The starting design was a minibinder of 82 residues, arranged in three helices. Its target was an Lsr2 family protein from actinomycetes, possibly just one domain of it, and the modelling found no convincing way to seat the binder there. All structures and binding effects here were computed from modelled interfaces, not measured.

Target: MATKTFTELVDDLDGSKADLTVSFSLEGVDYEIDLSNAHVEELHADMTKWIVAARRVGGRARRSSRTPSSAKETAKIRKWALENNYNVSDRGRIAAEVREAYYAAHEG

Starting binder: SKESDERRKEFLELLDDVIDEAEEVMDLMEENGVDEDAAENFYDFIINMVLTAYAQGSSLETIRRTFRRVVETAEKILEERQ

In silico complex, binder last:
């Protein structure tokens, strides 16, 4: 007997169809939530109002002053990685091998 | 695959537009007194949001709509600071 199984993402807030899984971290704890497009838009908009008002005190922004990478440079590397079929990592991180490949391709 | 390659090409065009608009948002943030590091962090947030949605298979229309809402929210907040 042949069977076919379908799995459907369900919006964690209201049980409707989910379209995307969003990852975020708060106070050092990682979360994932399955959301419809409307709730994804809402979550990102809600986070925007906090992020615009917040100051960055650690992580990536603090490290950029000692490396050639900036937010714009990081975007160039990630776009290049996508153009060259590298896996673009989640959570905004660029794998070291991707970064090394980018600079090797763009430096003599 | 050919279909995957075409989706990637279309997304890369969208990403170019996103990058240009996100740079304009950074300029707006700095004009409104937002610290340079915070503006860069928000730029990175936008780019990561778009790339993550793409990697998870979101339609380009959905990605564009979410990006637009994020930008509009930022602009609204910046206007309230004036």
């Amino acid at each position: 007997m042949a069977t076919k199984t379908f799995t459907e993402l369900v919006d964690d807030l209201d049980g409707s169809k989910a379209d995307l899984t969003v990852s975020f971290s708060l106070e050092g704890v990682d979360y994932e939530i399955d959301l419809s497009n409307a709730h994804v838009e809402e979550l990102h908009a809600d986070m925007t109002k906090w992020i615009v008002a917040a100051r960055r005190v650690g992580g990536r922004a603090r490290r950029s002053s000692r490396t050639p990478s900036s937010a714009k440079e990081t975007a160039k590397i990630r776009k290049w990685a996508l153009e060259n079929n590298y896996n673009v990592s989640d959570r905004g991180r660029i794998a070291a091998e991707v970064r090394e490949a980018y600079y090797a391709a763009h430096e003599g | 695959s050919k279909e995957s390659d075409e989706r990637r090409k279309e997304f890369l065009e969208l990403l170019d537009d996103v990058i240009d608009e996100a740079e304009e948002v950074m300029d707006l943030m700095e004009e409104n007194g937002v610290d340079e590091d915070a503006a860069e962090n928000f730029y990175d947030f936008i780019i990561n949001m778009v790339l993550t949605a793409y990697a998870q298979g979101s339609s380009l229309e959905t990605i564009r709509r979410t990006f637009r809402r994020v930008v509009e929210t930022a602009e609204k907040i910046l206007e309230e600071r004036q």

Each step made substitutions in the parent, the best design up to that point, and was judged against it.

Grafting L12E+N48D+M49F+V70I onto the starting design loosened its predicted grip. Two new acids went into helices 1 and 2, with larger hydrophobic groups in helices 2 and 3. Neither version docked reliably, so contacts could not explain the loss.

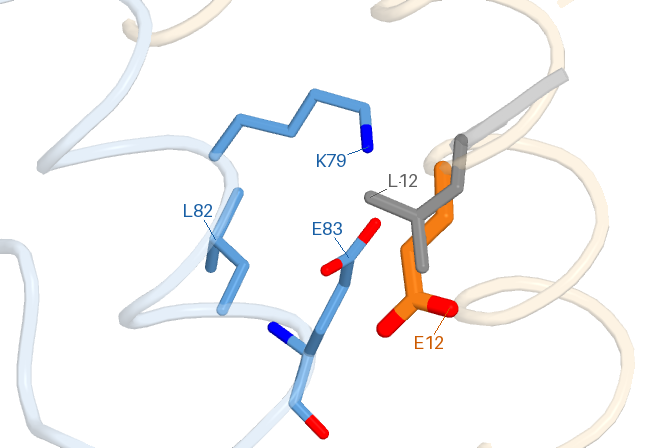
Binder substitution L12E with target K79, L82 and E83; in the close-ups the old side chain is gray, the new one orange and target residues blue. These views use one predicted model apiece and draw its polar contacts as dashes; the text follows the consensus of the predictions, so the two can differ.

For this binder, R65Y+V70T+T73W+L78W hindered predicted binding. Helix 3 gained three large aromatics and lost a positive charge, but its placement remained uncertain.

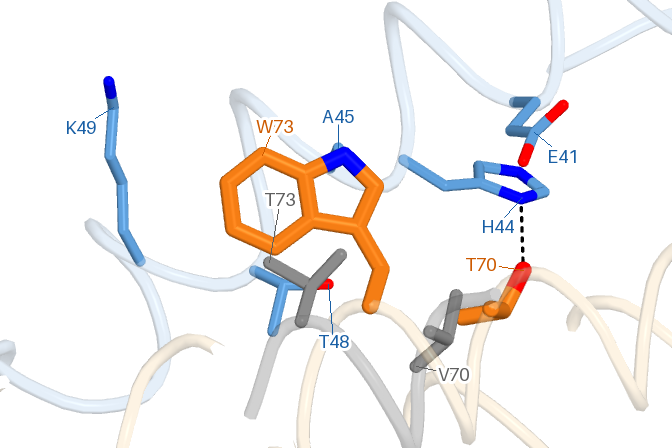
T73W and V70T with target E41, H44, A45, T48 and K49.

The computed call for R8F was that binding went down. A rigid ring replaced a flexible, charged side chain in helix 1, again with no dependable contacts to interpret.

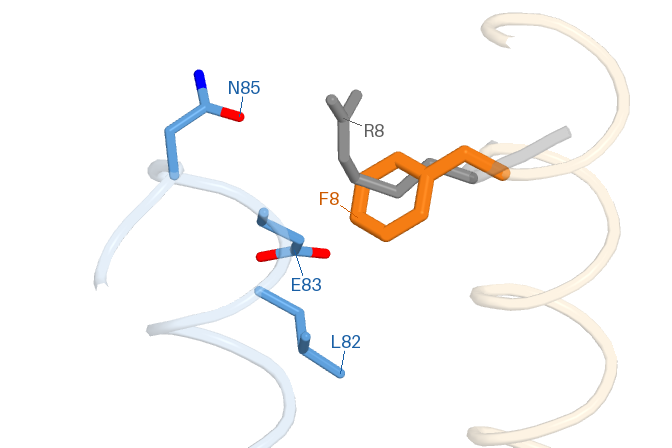
R8F with target L82, E83 and N85.

In silico, I19T+V70F lowered affinity. Helix 1 became more polar and helix 3 bulkier, and the complex stayed ill-defined.

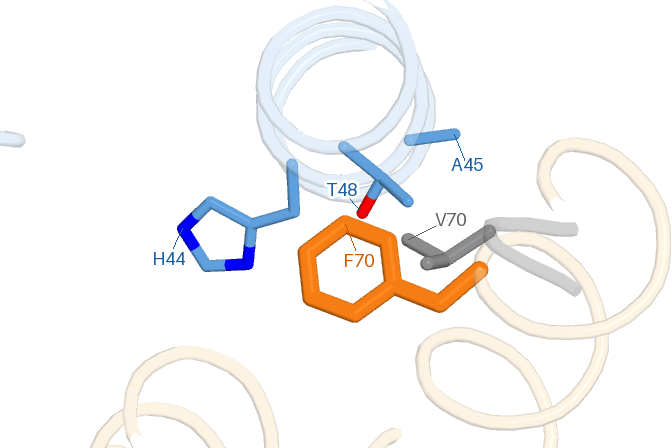
V70F with target H44, A45 and T48.

Adding F45L+L51D+T62Y+V70K weakened the modelled hold. Two hydrophobic positions became charged, which can be costly on burial, but without a settled pose the cause was unknown.

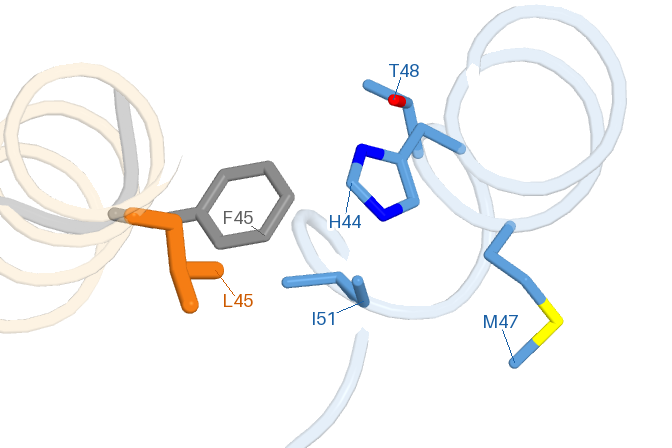
F45L with target H44, M47, T48 and I51.

On its own, M49F was predicted to hinder binding. Exchanging a pliable methionine for a ring in helix 2 did not establish a docking position, and the starting design remained the parent.

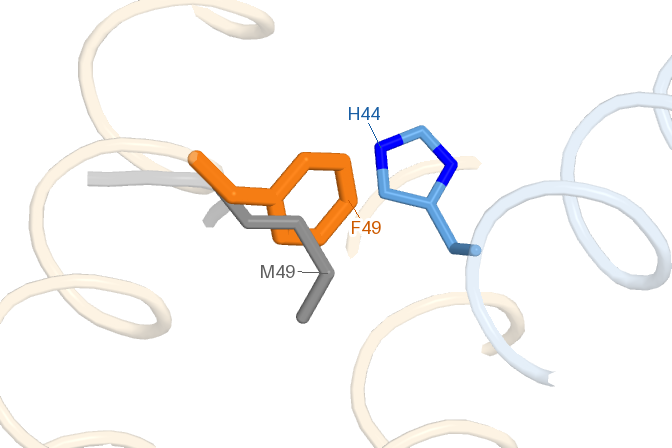
M49F with target H44.

With R8M+T52N, the forecast was that binding went up, and a credible pose appeared. Binder M8, in helix 1, brushed target L82 and N85, while binder N52, in helix 2, grazed target D90. An uncharged methionine plausibly suited the leucine, but such light contacts hardly explained the gain, and neither substitution was tested alone. This design became the parent.

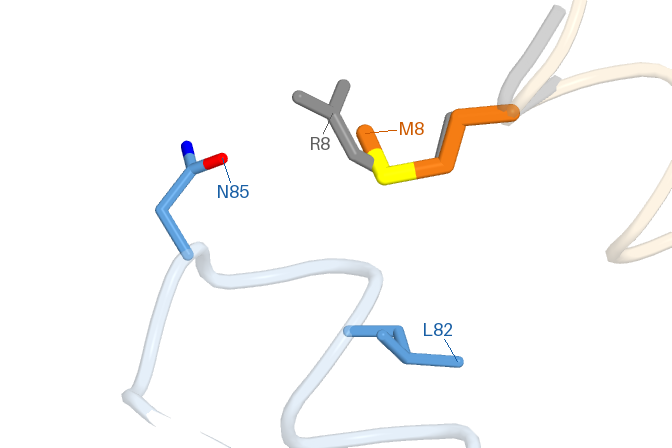
R8M with target L82 and N85.

D35K was computed to lower affinity sharply. Binder D35, in the loop between the first two helices, had formed a salt bridge with target R60. Lysine probably turned that attraction into repulsion, and the binder no longer docked reliably.

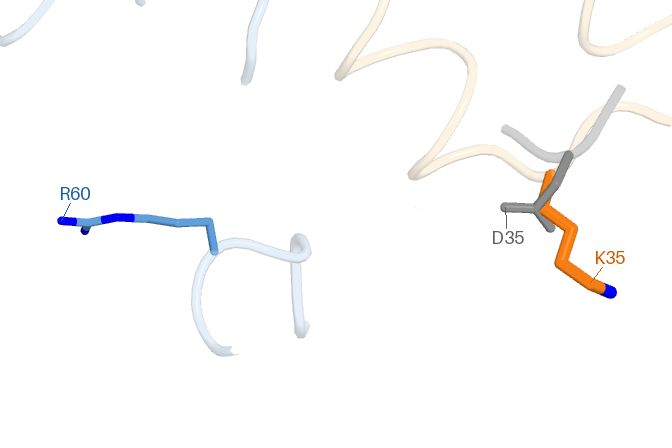
D35K with target R60.

Putting M49L into the parent loosened its predicted grip. Binder M49 had rested against target H44, whereas the leucine version had no clear pose. Leucine is also hydrophobic but branches closer to the backbone, so shape may have mattered.

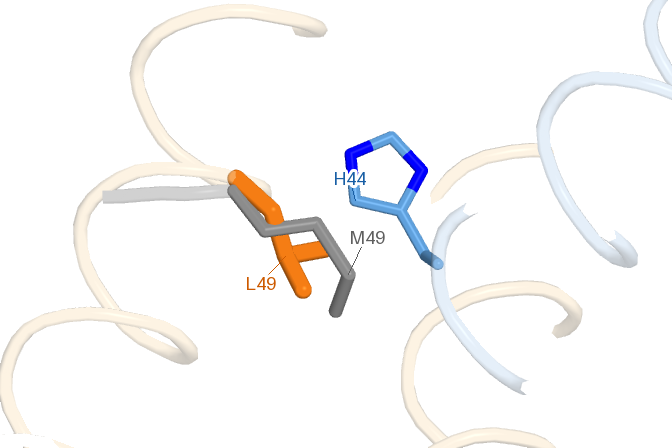
M49L with target H44.

The pair T62A+V70I, both in helix 3, helped predicted binding and was carried forward. The smaller A62 kept only a light touch on target N37, and I70 lay against target H44 as valine had, perhaps filling the space better. Elsewhere, binder N41 gained a hydrogen bond to target R56, and binder D37 lost a salt bridge to target R66. Credit could not be divided between the substitutions.

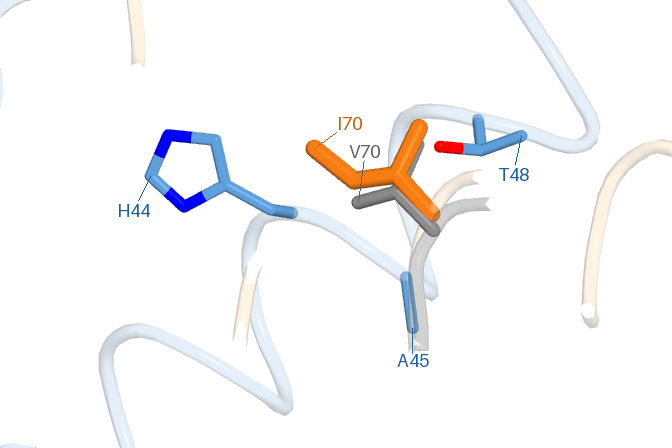
V70I with target H44, A45 and T48.

For Q56L, the call was a steep fall in predicted binding. Binder Q56, in helix 2, had nestled against target strand residues L20 and T21 and hydrogen-bonded to the T21 backbone. Leucine's side chain cannot make that bond, a likely reason the pose became uncertain.

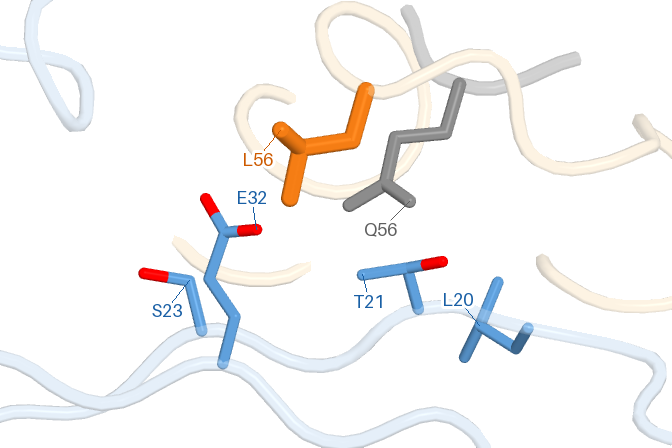
Q56L with target L20, T21, S23 and E32.

In silico, F42Y+A53F greatly reduced affinity. In helix 2, F42 had sat against target T48, I51 and V52, and A53 against target L20. The variant had no dependable placement. A hydroxyl on a largely nonpolar patch, a ring where a methyl had fitted, or both could have been responsible.

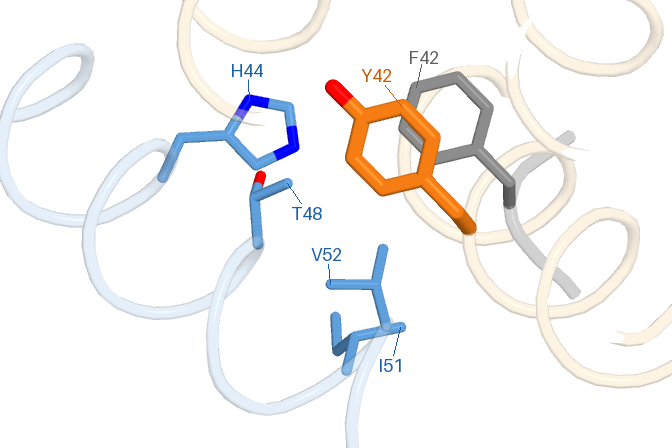
F42Y with target H44, T48, I51 and V52.

Introducing A38G tightened the modelled grip and gave the next parent. In helix 2, alanine had skimmed only target A54, while glycine lightly met I51 and V52 as well. Binder V34 now leaned on target V52, and binder N41 traded packing against target R56 for packing against I51 and a hydrogen bond to its backbone. Binder D16 and M26 lost contact with target K79 and K72, respectively. Glycine usually destabilizes a helix, but removing the methyl may have let this one settle closer.

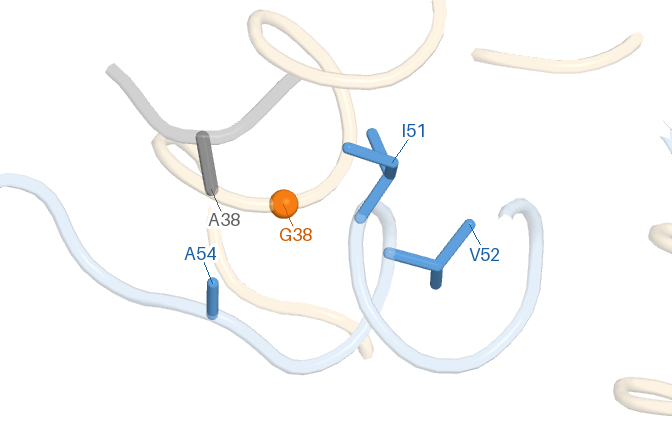
A38G with target I51, V52 and A54.

Y43G+S58K severely hindered predicted binding, leaving no trustworthy pose. Binder Y43, in helix 2, had covered target A71 and K72, and loop residue S58 had just reached target D19 and L20. Removing the ring sacrificed packing and put another glycine in the helix, though the lysine could also have contributed.

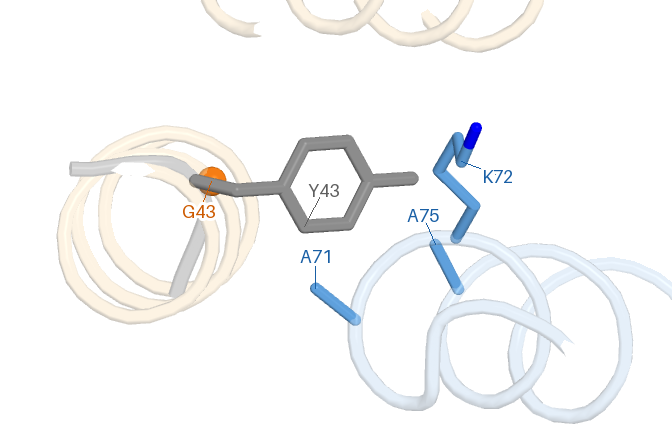
Y43G with target A71, K72 and A75.

The verdict on L12E alone was that computed binding went down. In helix 1, leucine had packed against target K79, L82 and E83. Glutamate kept no lasting contact, and binder M8 also lost its packing against target L82. Despite the nearby lysine, this patch seemed to prefer a hydrocarbon to an acid.

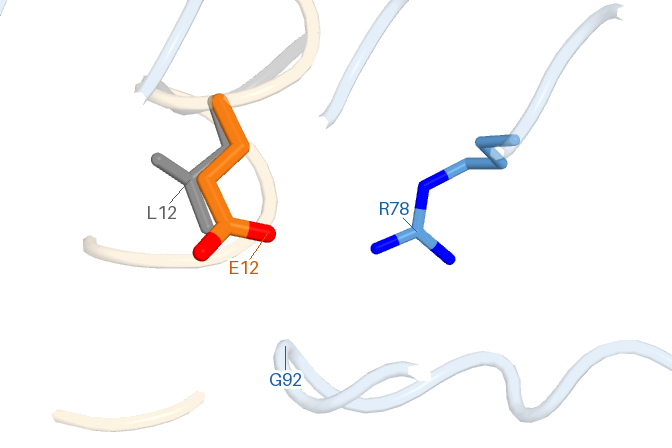
L12E with target R78 and G92, the old binder laid onto the new pose.

D37W+L51D+Q56L+R69I was expected to lower affinity drastically, and the binder lost its defined position. In helix 2, D37 had contacted target R55 and hydrogen-bonded to the backbone of target R56, while L51 had lain against target R78. In helix 3, R69 had contacted target E41 and A45, forming a salt bridge with E41. Since Q56L had been very damaging alone, the other three could not be judged individually.

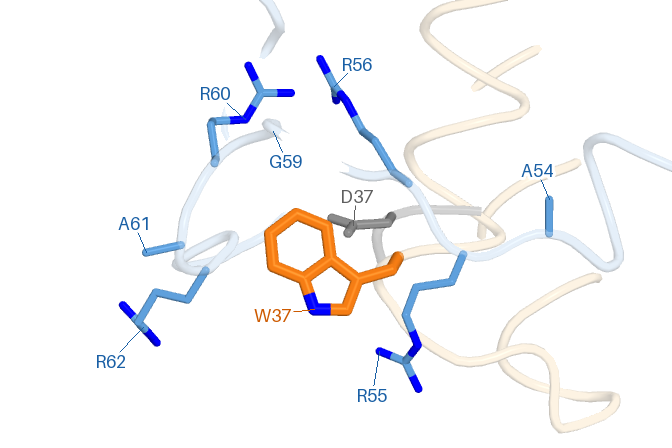
D37W with target A54, R55, R56, G59, R60, A61 and R62.

Grafting S4M+M49F+L51E+S58M onto the parent improved its predicted grip and shifted the pose. Binder F49 reached target L20 and V40 in addition to H44, which methionine had already touched. Binder M58 also packed against target L20 and V40, where serine had only brushed D19 and L20. Binder E51 gave up leucine's contact with target R78 and grazed A71, and position 4 had no lasting contact before or after. Elsewhere, binder I19 gained packing against target K72, and binder R69 lost it against target A45.

Fuller coverage of the hydrophobic L20 and V40 patch was a plausible explanation, but no substitution was isolated in this parent. M49F alone had hurt the starting design, so any benefit from it apparently depended on its surroundings. All four substitutions were kept.

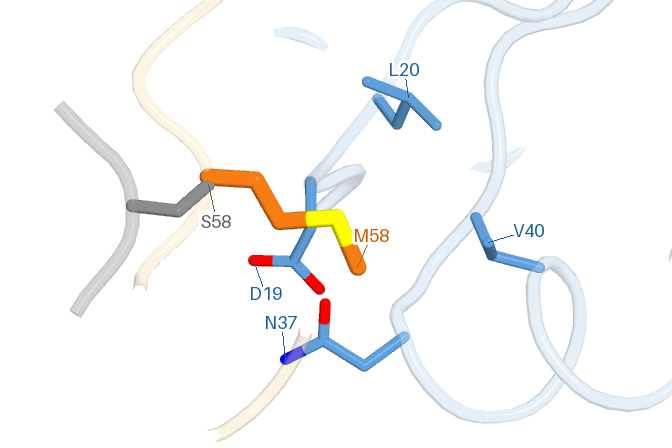
S58M with target D19, L20, N37 and V40.

That design, S4M+R8M+A38G+M49F+L51E+T52N+S58M+T62A+V70I relative to the start, was the best overall. It had a confidently modelled interface and far better predicted binding than the starting design.

Final binder: SKEMDERMKEFLELLDDVIDEAEEVMDLMEENGVDEDGAENFYDFIINFVENAYAQGMSLEAIRRTFRRIVETAEKILEERQ

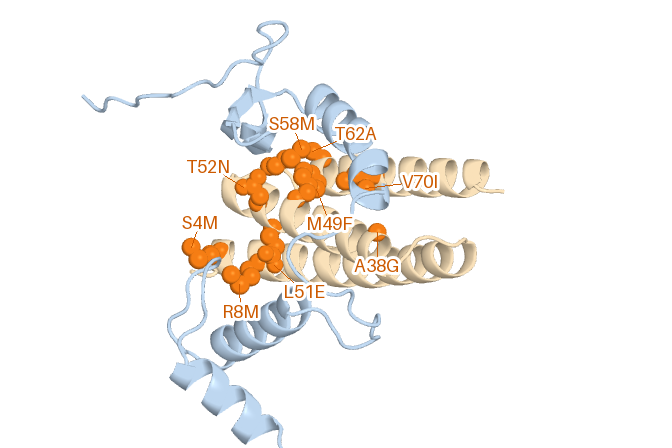
The whole final complex, with the target pale blue, the binder pale orange and side chains that differ from the start as orange spheres.

Overall, the predictions favored a broad hydrophobic face centered on binder helix 2. Binder F49, A53 and M58 gathered around target L20, F45 and I70 met target H44, and M29, V34 and F42 covered target V52. Glycine at binder position 38 was preferred to alanine beside that last patch. In helix 1, M8 lay against target R78 and D90, and the nonpolar L12 against A75 and K79.

The favored polar groups had specific partners. Binder Q56 hydrogen-bonded to the backbone of target T21, and binder N41 to that of target I51 and A54. Binder D20 paired with target K72, D44 with target R56, and both R65 and R69 with target E41, although these salt bridges were not tested singly.

The single substitutions argued against lysine at binder position 35, leucine at 56 or 49, and glutamate at 12. Less certainly, the combined ones cautioned against enlarging 42 and 53 together, or stripping the ring from 43 while adding lysine at 58. The modelled target favored well-fitted nonpolar side chains on its hydrophobic patches, hydrogen-bond partners for its exposed backbone, and opposite charges beside its charged residues.